Side-chain replacements in a nanobody against a Pseudomonas PqqD family chaperone

The most distinctive residue of this site is a phenylalanine on one of the target's helices, which forms a hydrophobic patch with nearby isoleucine, valine and leucine side chains. Several aspartates and glutamates lie around it. The target is a lasso peptide biosynthesis PqqD family chaperone from Pseudomonas, and the binder is a nanobody. All structures and binding effects here are a model's best guesses, computed rather than measured.

Target sequence: MSEITLSTHLSRVPDLIATEMDGDLVMMSIEKGQYFGIGGIGSRVWTLLETPMSIADLARIILQEYEVDEVTCQADLLTFAQDLLDHGVVRAS

Starting nanobody: DVQLQASGGGSVQAGGSLRLSCVASQNVFGRGSMGWYRQVPGSQRERVALINGSRTSYAGSVEGRFTISRDNAKNSIYLQMNNLKPEDSAVYYCRAEGFYSYWGQGTQVTVSS

In silico complex, binder last:
Amino acid sequence: MSEITLSTHLSRVPDLIATEMDGDLVMMSIEKGQYFGIGGIGSRVWTLLETPMSIADLARIILQEYEVDEVTCQADLLTFAQDLLDHGVVRAS
Amino acid sequence: DVQLQASGGGSVQAGGSLRLSCVASQNVFGRGSMGWYRQVPGSQRERVALINGSRTSYAGSVEGRFTISRDNAKNSIYLQMNNLKPEDSAVYYCRAEGFYSYWGQGTQVTVSS
Repeated sequence: MSEITLSTHLSRVPDLIATEMDGDLVMMSIEKGQYFGIGGIGSRVWTLLETPMSIADLARIILQEYEVDEVTCQADLLTFAQDLLDHGVVRAS
Repeated sequence: DVQLQASGGGSVQAGGSLRLSCVASQNVFGRGSMGWYRQVPGSQRERVALINGSRTSYAGSVEGRFTISRDNAKNSIYLQMNNLKPEDSAVYYCRAEGFYSYWGQGTQVTVSS
């Protein structure tokens, strides 16, 4: 069981297929072999990951762009990052 | 999961007003933005209004006529729709936009000429 922290860096797995549907981004889960969708803040995080970034830096940018609680945002981002790892669409370092 | 319940749709004559409501099953306002979308059969959903904290934005076709607002204590957003036009007829959906998107059931708005 890997533990991720705010200092963990994320990067996209290369050559993913993603498409927009109804304002959401739909991606293929490599690990689950099925599609899943993200939107809102999740889509912004995905865009930012065009360049590898730490979870702390992702949170900093989101807090600048959305009026959300810092502690909640950090916790939700860690949960979301773990979901992306579980779907096989990002790598952690 | 966040569950959203939209209501307040109905039929009105052109020039009339309606107020849509959307209640969330849990507090969403510290975790992202919320918005209203509408869909005419055969088209993708169109964003109508968005509220992100104190900031609001609107589709150009409704600006000046529609107002999005929120009530944090009731976990709700609203869409006040004034000077309705037949082209505003659609199914209206509310959406919560945290790290994932959650959609409410649609509420039909029909504007007669």

Numbering runs sequentially along each chain, not by an antibody scheme, which makes that phenylalanine the target's F80. Each trial is built on and compared with the current lead, initially the starting nanobody.

Trial 1 is R55I in the binder's CDR2, where the arginine hydrogen bonds to the backbone of target E65. Against the target, R55I makes for a worse predicted binder. The model cannot place the variant with confidence. Isoleucine has no side-chain hydrogen bond donor and no charge, so it probably suits this acidic stretch poorly.

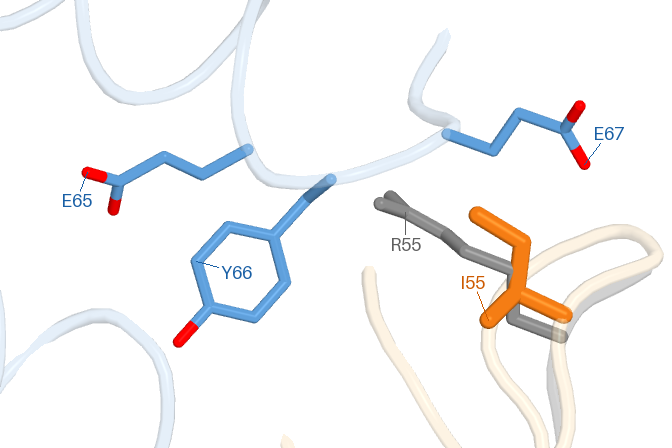
R55I beside target E65, Y66 and E67, with the old side chain in gray, the new one in orange and target residues in blue, as in all the close-ups. Here and below, any dashes link polar atoms that lie close in one sampled model; the discussion ignores those that don't recur across predictions.

Trial 2 is N52Y, also in CDR2. The asparagine hydrogen bonds to the backbone of target E65 and E67 and rests against Y66. Incorporating N52Y is expected to reduce affinity. No reliable binding mode emerges. A short amide can reach the target's main chain at close range, whereas a tyrosine ring likely needs more room and puts its polar group too far out.

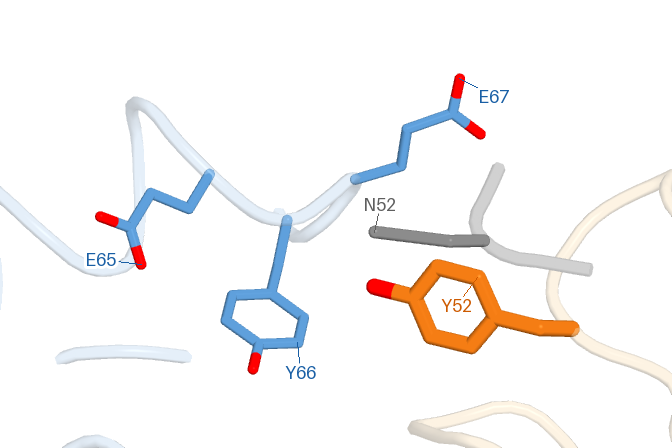
N52Y with target E65, Y66 and E67.

Trial 3 is F29G in CDR1, where the phenylalanine only grazes target E67. The F29G variant is predicted to engage the target far less strongly than the current lead does. Its placement is uncertain, and losing so faint a contact does not explain the drop. The ring may support CDR1 from within the nanobody, while glycine would leave the loop looser.

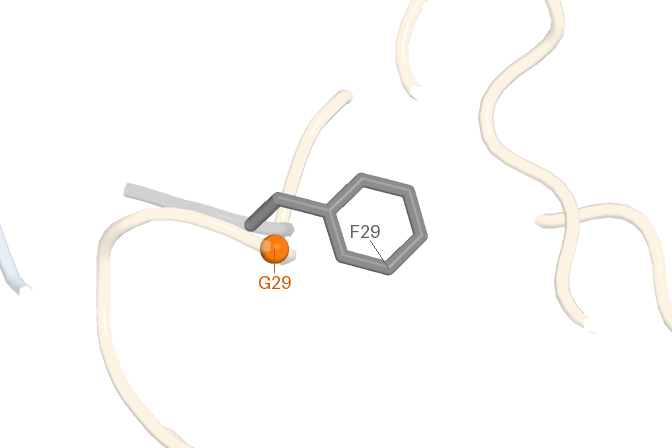
F29G laid onto the earlier design's pose, with no target residue close enough to be drawn.

Trial 4 is F99E in CDR3. This phenylalanine sits against target I41, V45, D76, L77 and F80, and its backbone hydrogen bonds to that of G42. In the model, F99E makes for a far worse binder, with no dependable pose. The likely cost is twofold: the hydrophobic patch loses its aromatic partner, and a carboxylate would have to shed water right beside the target's negatively charged D76.

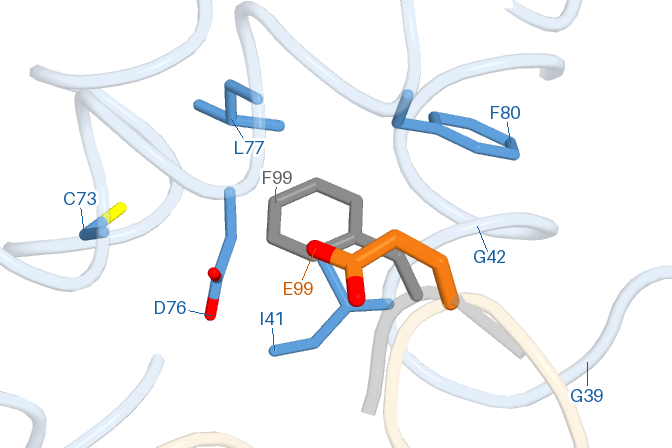
F99E among target G39, I41, G42, C73, D76, L77 and F80.

Trial 5 is N52R, replacing the binder asparagine that touches target Y66 and bonds to the backbone on either side of it. Incorporating N52R is predicted to reduce affinity sharply. The model finds no convincing complex. Arginine looks attractive near two glutamates, but the asparagine's partners are their main-chain atoms. As with tyrosine, the longer side chain probably cannot reproduce that close fit.

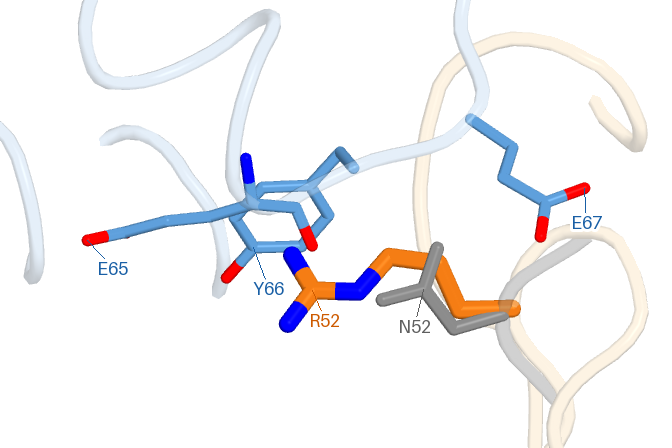
N52R laid onto the earlier design's pose, with target E65, Y66 and E67.

Trial 6 is G30F in CDR1, where the glycine makes a backbone-to-backbone hydrogen bond with target D69. The G30F variant is expected to bind less strongly than the current lead. Its docking is unresolved. Phenylalanine retains the backbone groups for such a bond, so the trouble may be bulk, or a loop conformation that glycine adopts more easily.

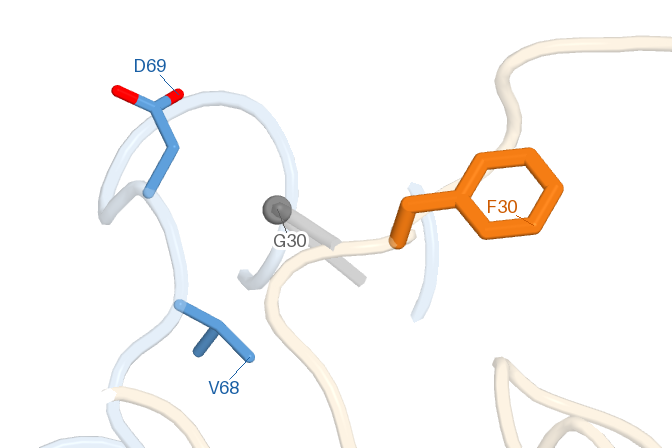
G30F near target V68 and D69.

Trial 7 is Y100G in CDR3. The tyrosine lies against target I38 and F80 and hydrogen bonds to D83. Against the target, Y100G makes for a far worse predicted binder, and the model settles on no clear arrangement. Tyrosine offers a ring to the hydrophobic patch and a hydroxyl to its acidic edge. Glycine supplies neither, which plausibly accounts for the loss.

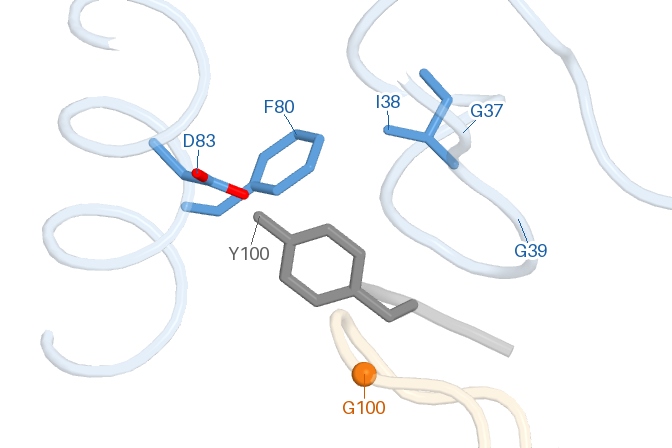
Y100G with target G37, I38, G39, F80 and D83.

Trial 8 is S33A in CDR1, where the serine makes only marginal contact with target Y66. Incorporating S33A is predicted to boost affinity greatly, and this variant becomes the current lead. The alanine now packs against Y66. Dropping the hydroxyl leaves a small nonpolar group that can probably nestle against the ring without burying an unpaired polar atom.

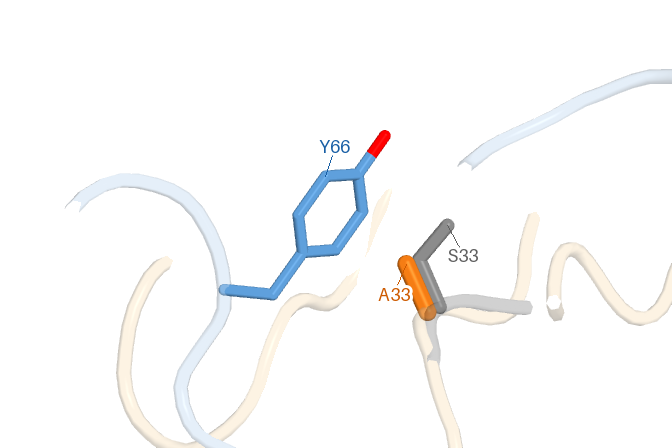
S33A beside target Y66.

Trial 9 is S101R in CDR3, where the serine hydrogen bonds to target D24. The S101R variant is computed to engage the target far less strongly than the current lead does. No trustworthy pose results. Although arginine could pair with aspartate in principle, a partner already within reach of serine may be too close for so long a side chain.

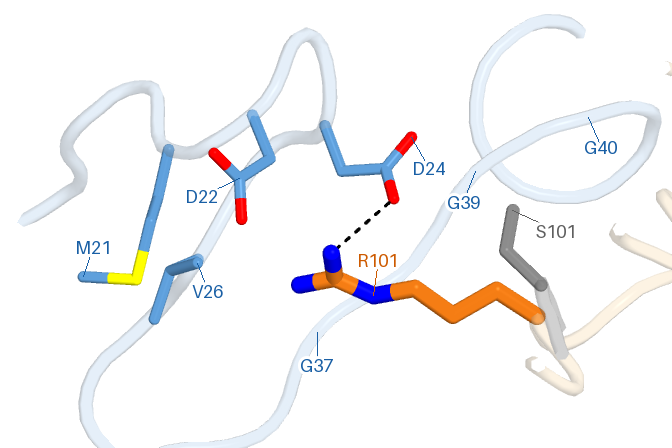
S101R with target M21, D22, D24, V26, G37, G39 and G40.

Trial 10 is R31Y in CDR1. The arginine leans on target T72 and forms a salt bridge with D76. As modelled, R31Y makes for a far worse binder. The tyrosine does find contacts, packing against target I41, V68 and D76 and hydrogen bonding to D76. However, the salt bridge is gone, along with the bond from binder G30 to target D69, the packing of binder A33 on target Y66, and the bond from binder N52 to target E65. The ring apparently gains its own contacts at the expense of the charge pair and its neighbours' fit.

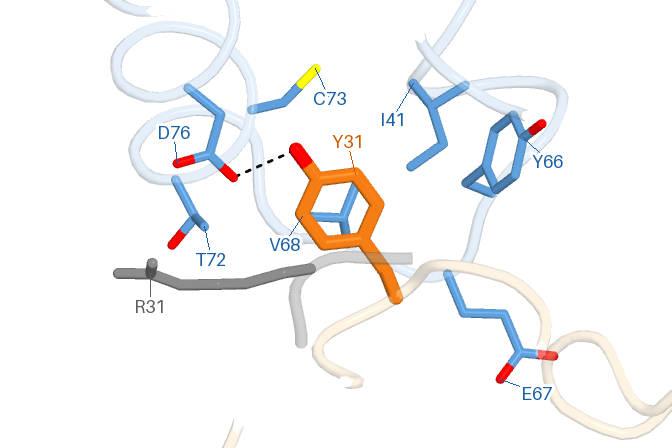
R31Y among target I41, Y66, E67, V68, T72, C73 and D76.

Trial 11 is R95K/G98H, both in CDR3. The arginine forms a salt bridge with target D24 and hydrogen bonds to the backbone of G23, while the glycine bonds backbone to backbone with target I41. Incorporating R95K/G98H is expected to boost affinity, so the pair joins S33A in the current lead. Binder K95 keeps the salt bridge but not the G23 bond, and H98 keeps the I41 bond. Elsewhere, binder Q44 gains a hydrogen bond to the backbone of target D22, and binder F99 reaches target C73. CDR3 may be seated a little differently, but neither replacement is tested alone, so neither can take the credit.

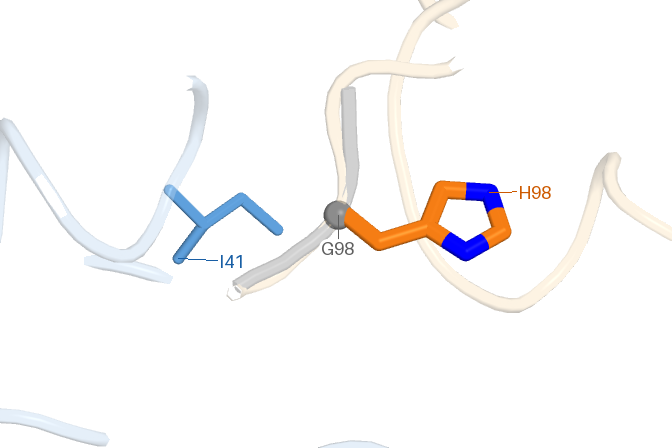
G98H, one of the two replacements, beside target I41.

Trial 12 is A33W, at the binder alanine that packs against target Y66. The A33W variant is predicted to bind far less strongly than the current lead. Tryptophan still touches Y66, binder H98 gains a hydrogen bond to target D76, and binder F99 gains packing on target G42. But binder N52 loses both its Y66 contact and its E65 bond, and the bond from binder Q44 to target D22 disappears. The large ring probably crowds N52 away. Taken with the serine result, this suggests that position 33 needs to be both small and nonpolar.

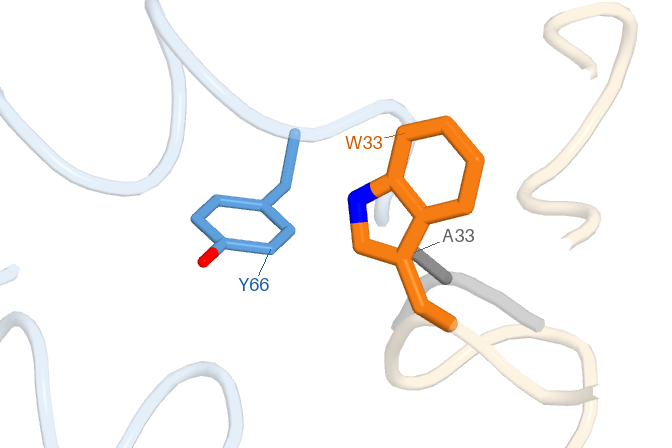
A33W beside target Y66.

Trial 13 is N52Y again, now on a lead carrying S33A/R95K/G98H. The asparagine still contacts target Y66 and the backbone of E65 and E67. Against the target, N52Y makes for a far worse predicted binder here, with no well-defined pose. The intervening replacements do not seem to have made room for a ring, and both larger side chains tried here point toward a need for something compact.

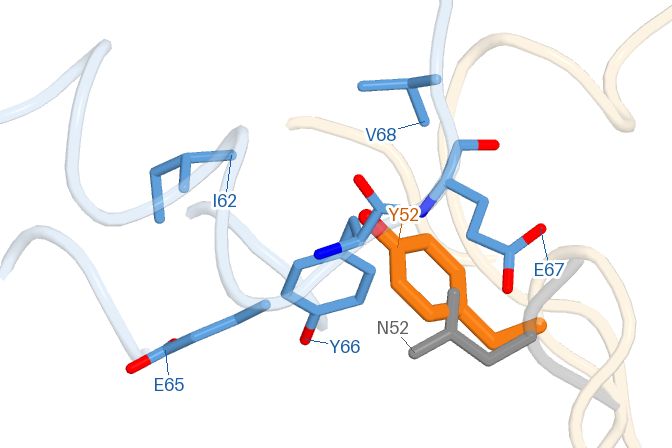
N52Y laid onto the earlier design's pose, with target I62, E65, Y66, E67 and V68.

Trial 14 is M34A in CDR1, where the methionine has no consistent contact with the target. Incorporating M34A is predicted to boost affinity, and it is carried into the current lead. The alanine makes no lasting contact either. Binder H98 now hydrogen bonds to and packs against target D76, while the contacts of binder G30, Q44 and F99 with target D69, D22 and C73, respectively, are lost. This exchange does not clearly explain the gain, especially since the H98 bond also appears with A33W. This position usually faces into a nanobody's core, so a smaller side chain may let the loops settle differently.

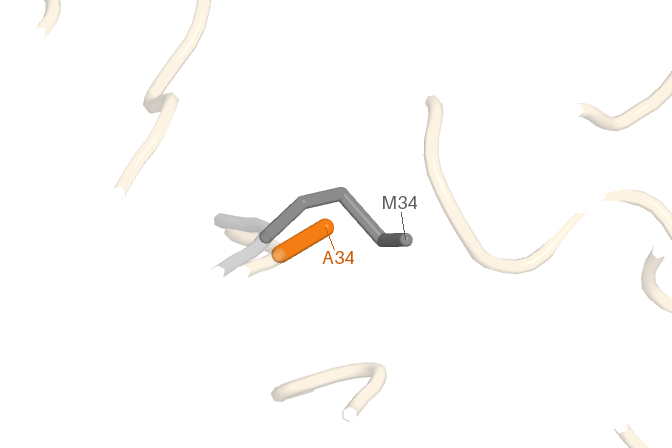
M34A, with no target residue close enough to be drawn.

Trial 15 is G32N in CDR1, where the glycine lightly brushes target I41, Y66 and V68. The G32N variant is expected to engage the target far less strongly than the current lead does. The model cannot say reliably where it sits. Glycine's faint contacts may reflect a tight space, in which an added polar side chain would press against mostly nonpolar neighbours.

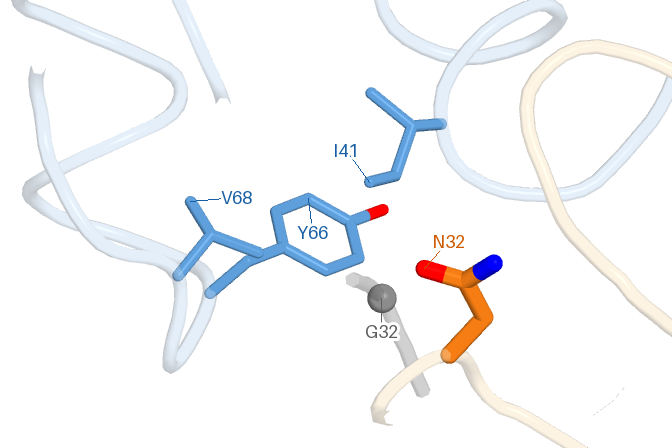
G32N with target I41, Y66 and V68.

Trial 16 is R31G, removing the binder arginine that lies along target T72 and pairs with D76. In the prediction, R31G makes for a far worse binder. The glycine only skims target I41 and V68, and the salt bridge is lost. Since both a large neutral ring and no side chain at all fare poorly, arginine's combination of reach and positive charge is probably what counts.

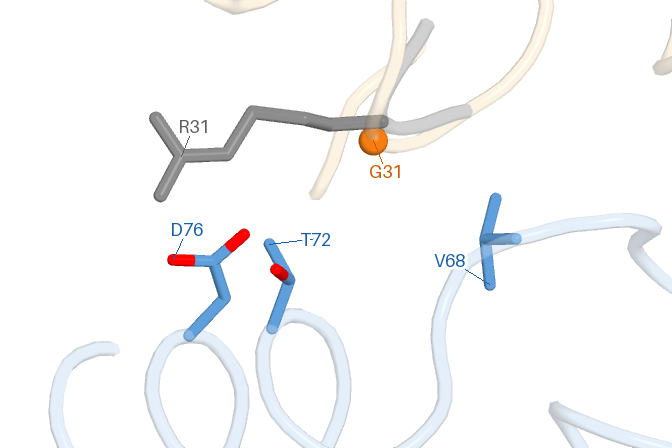
R31G near target V68, T72 and D76.

The best design overall is the lead from trial 14, carrying S33A/M34A/R95K/G98H. It is predicted to bind far better than the starting nanobody, and its interface is modelled with confidence. That interface also includes a salt bridge from binder R55 to target E67 and a hydrogen bond from binder framework residue W103 to target D24.

Final nanobody: DVQLQASGGGSVQAGGSLRLSCVASQNVFGRGAAGWYRQVPGSQRERVALINGSRTSYAGSVEGRFTISRDNAKNSIYLQMNNLKPEDSAVYYCKAEHFYSYWGQGTQVTVSS

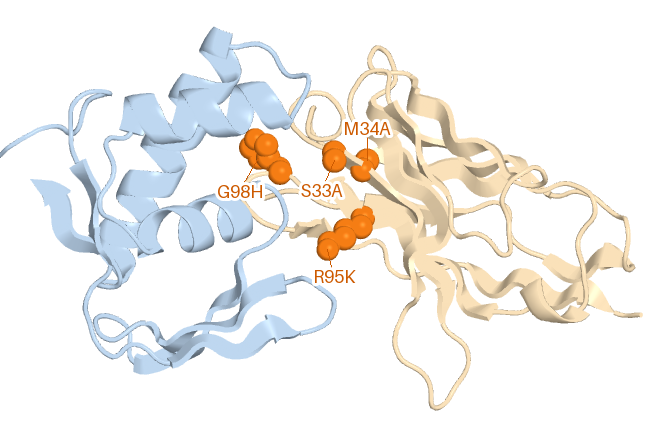
The whole final complex, with the target in pale blue, the binder in pale orange and the side chains that differ from the start as orange spheres.

For this target, the predictions favor aromatic side chains at binder positions 99 and 100. F99 covers the patch formed by target I41, V45, L77 and F80, and Y100 links target I38 and F80 to D83. Around them, the favored binder has positive charges where they can reach the acidic rim: R31 for target D76, R55 for E67, and K95 for D24, the last tested only together with H98. Close polar contacts seem to call for short side chains, with binder N52 on the target's E65 and E67 backbone and binder S101 on target D24. Beside target Y66, the preference is for very little bulk, meaning glycine at binder position 32 and alanine at 33.

The predictions also favor keeping binder F29 and G30 and using alanine at 34, probably for the sake of loop shape. They argue against putting an acid on the hydrophobic patch, stripping away the aromatic rings or the arginines at 31 and 55, and enlarging binder positions 30, 32, 33, 52 or 101, even when the new side chain's charge looks complementary.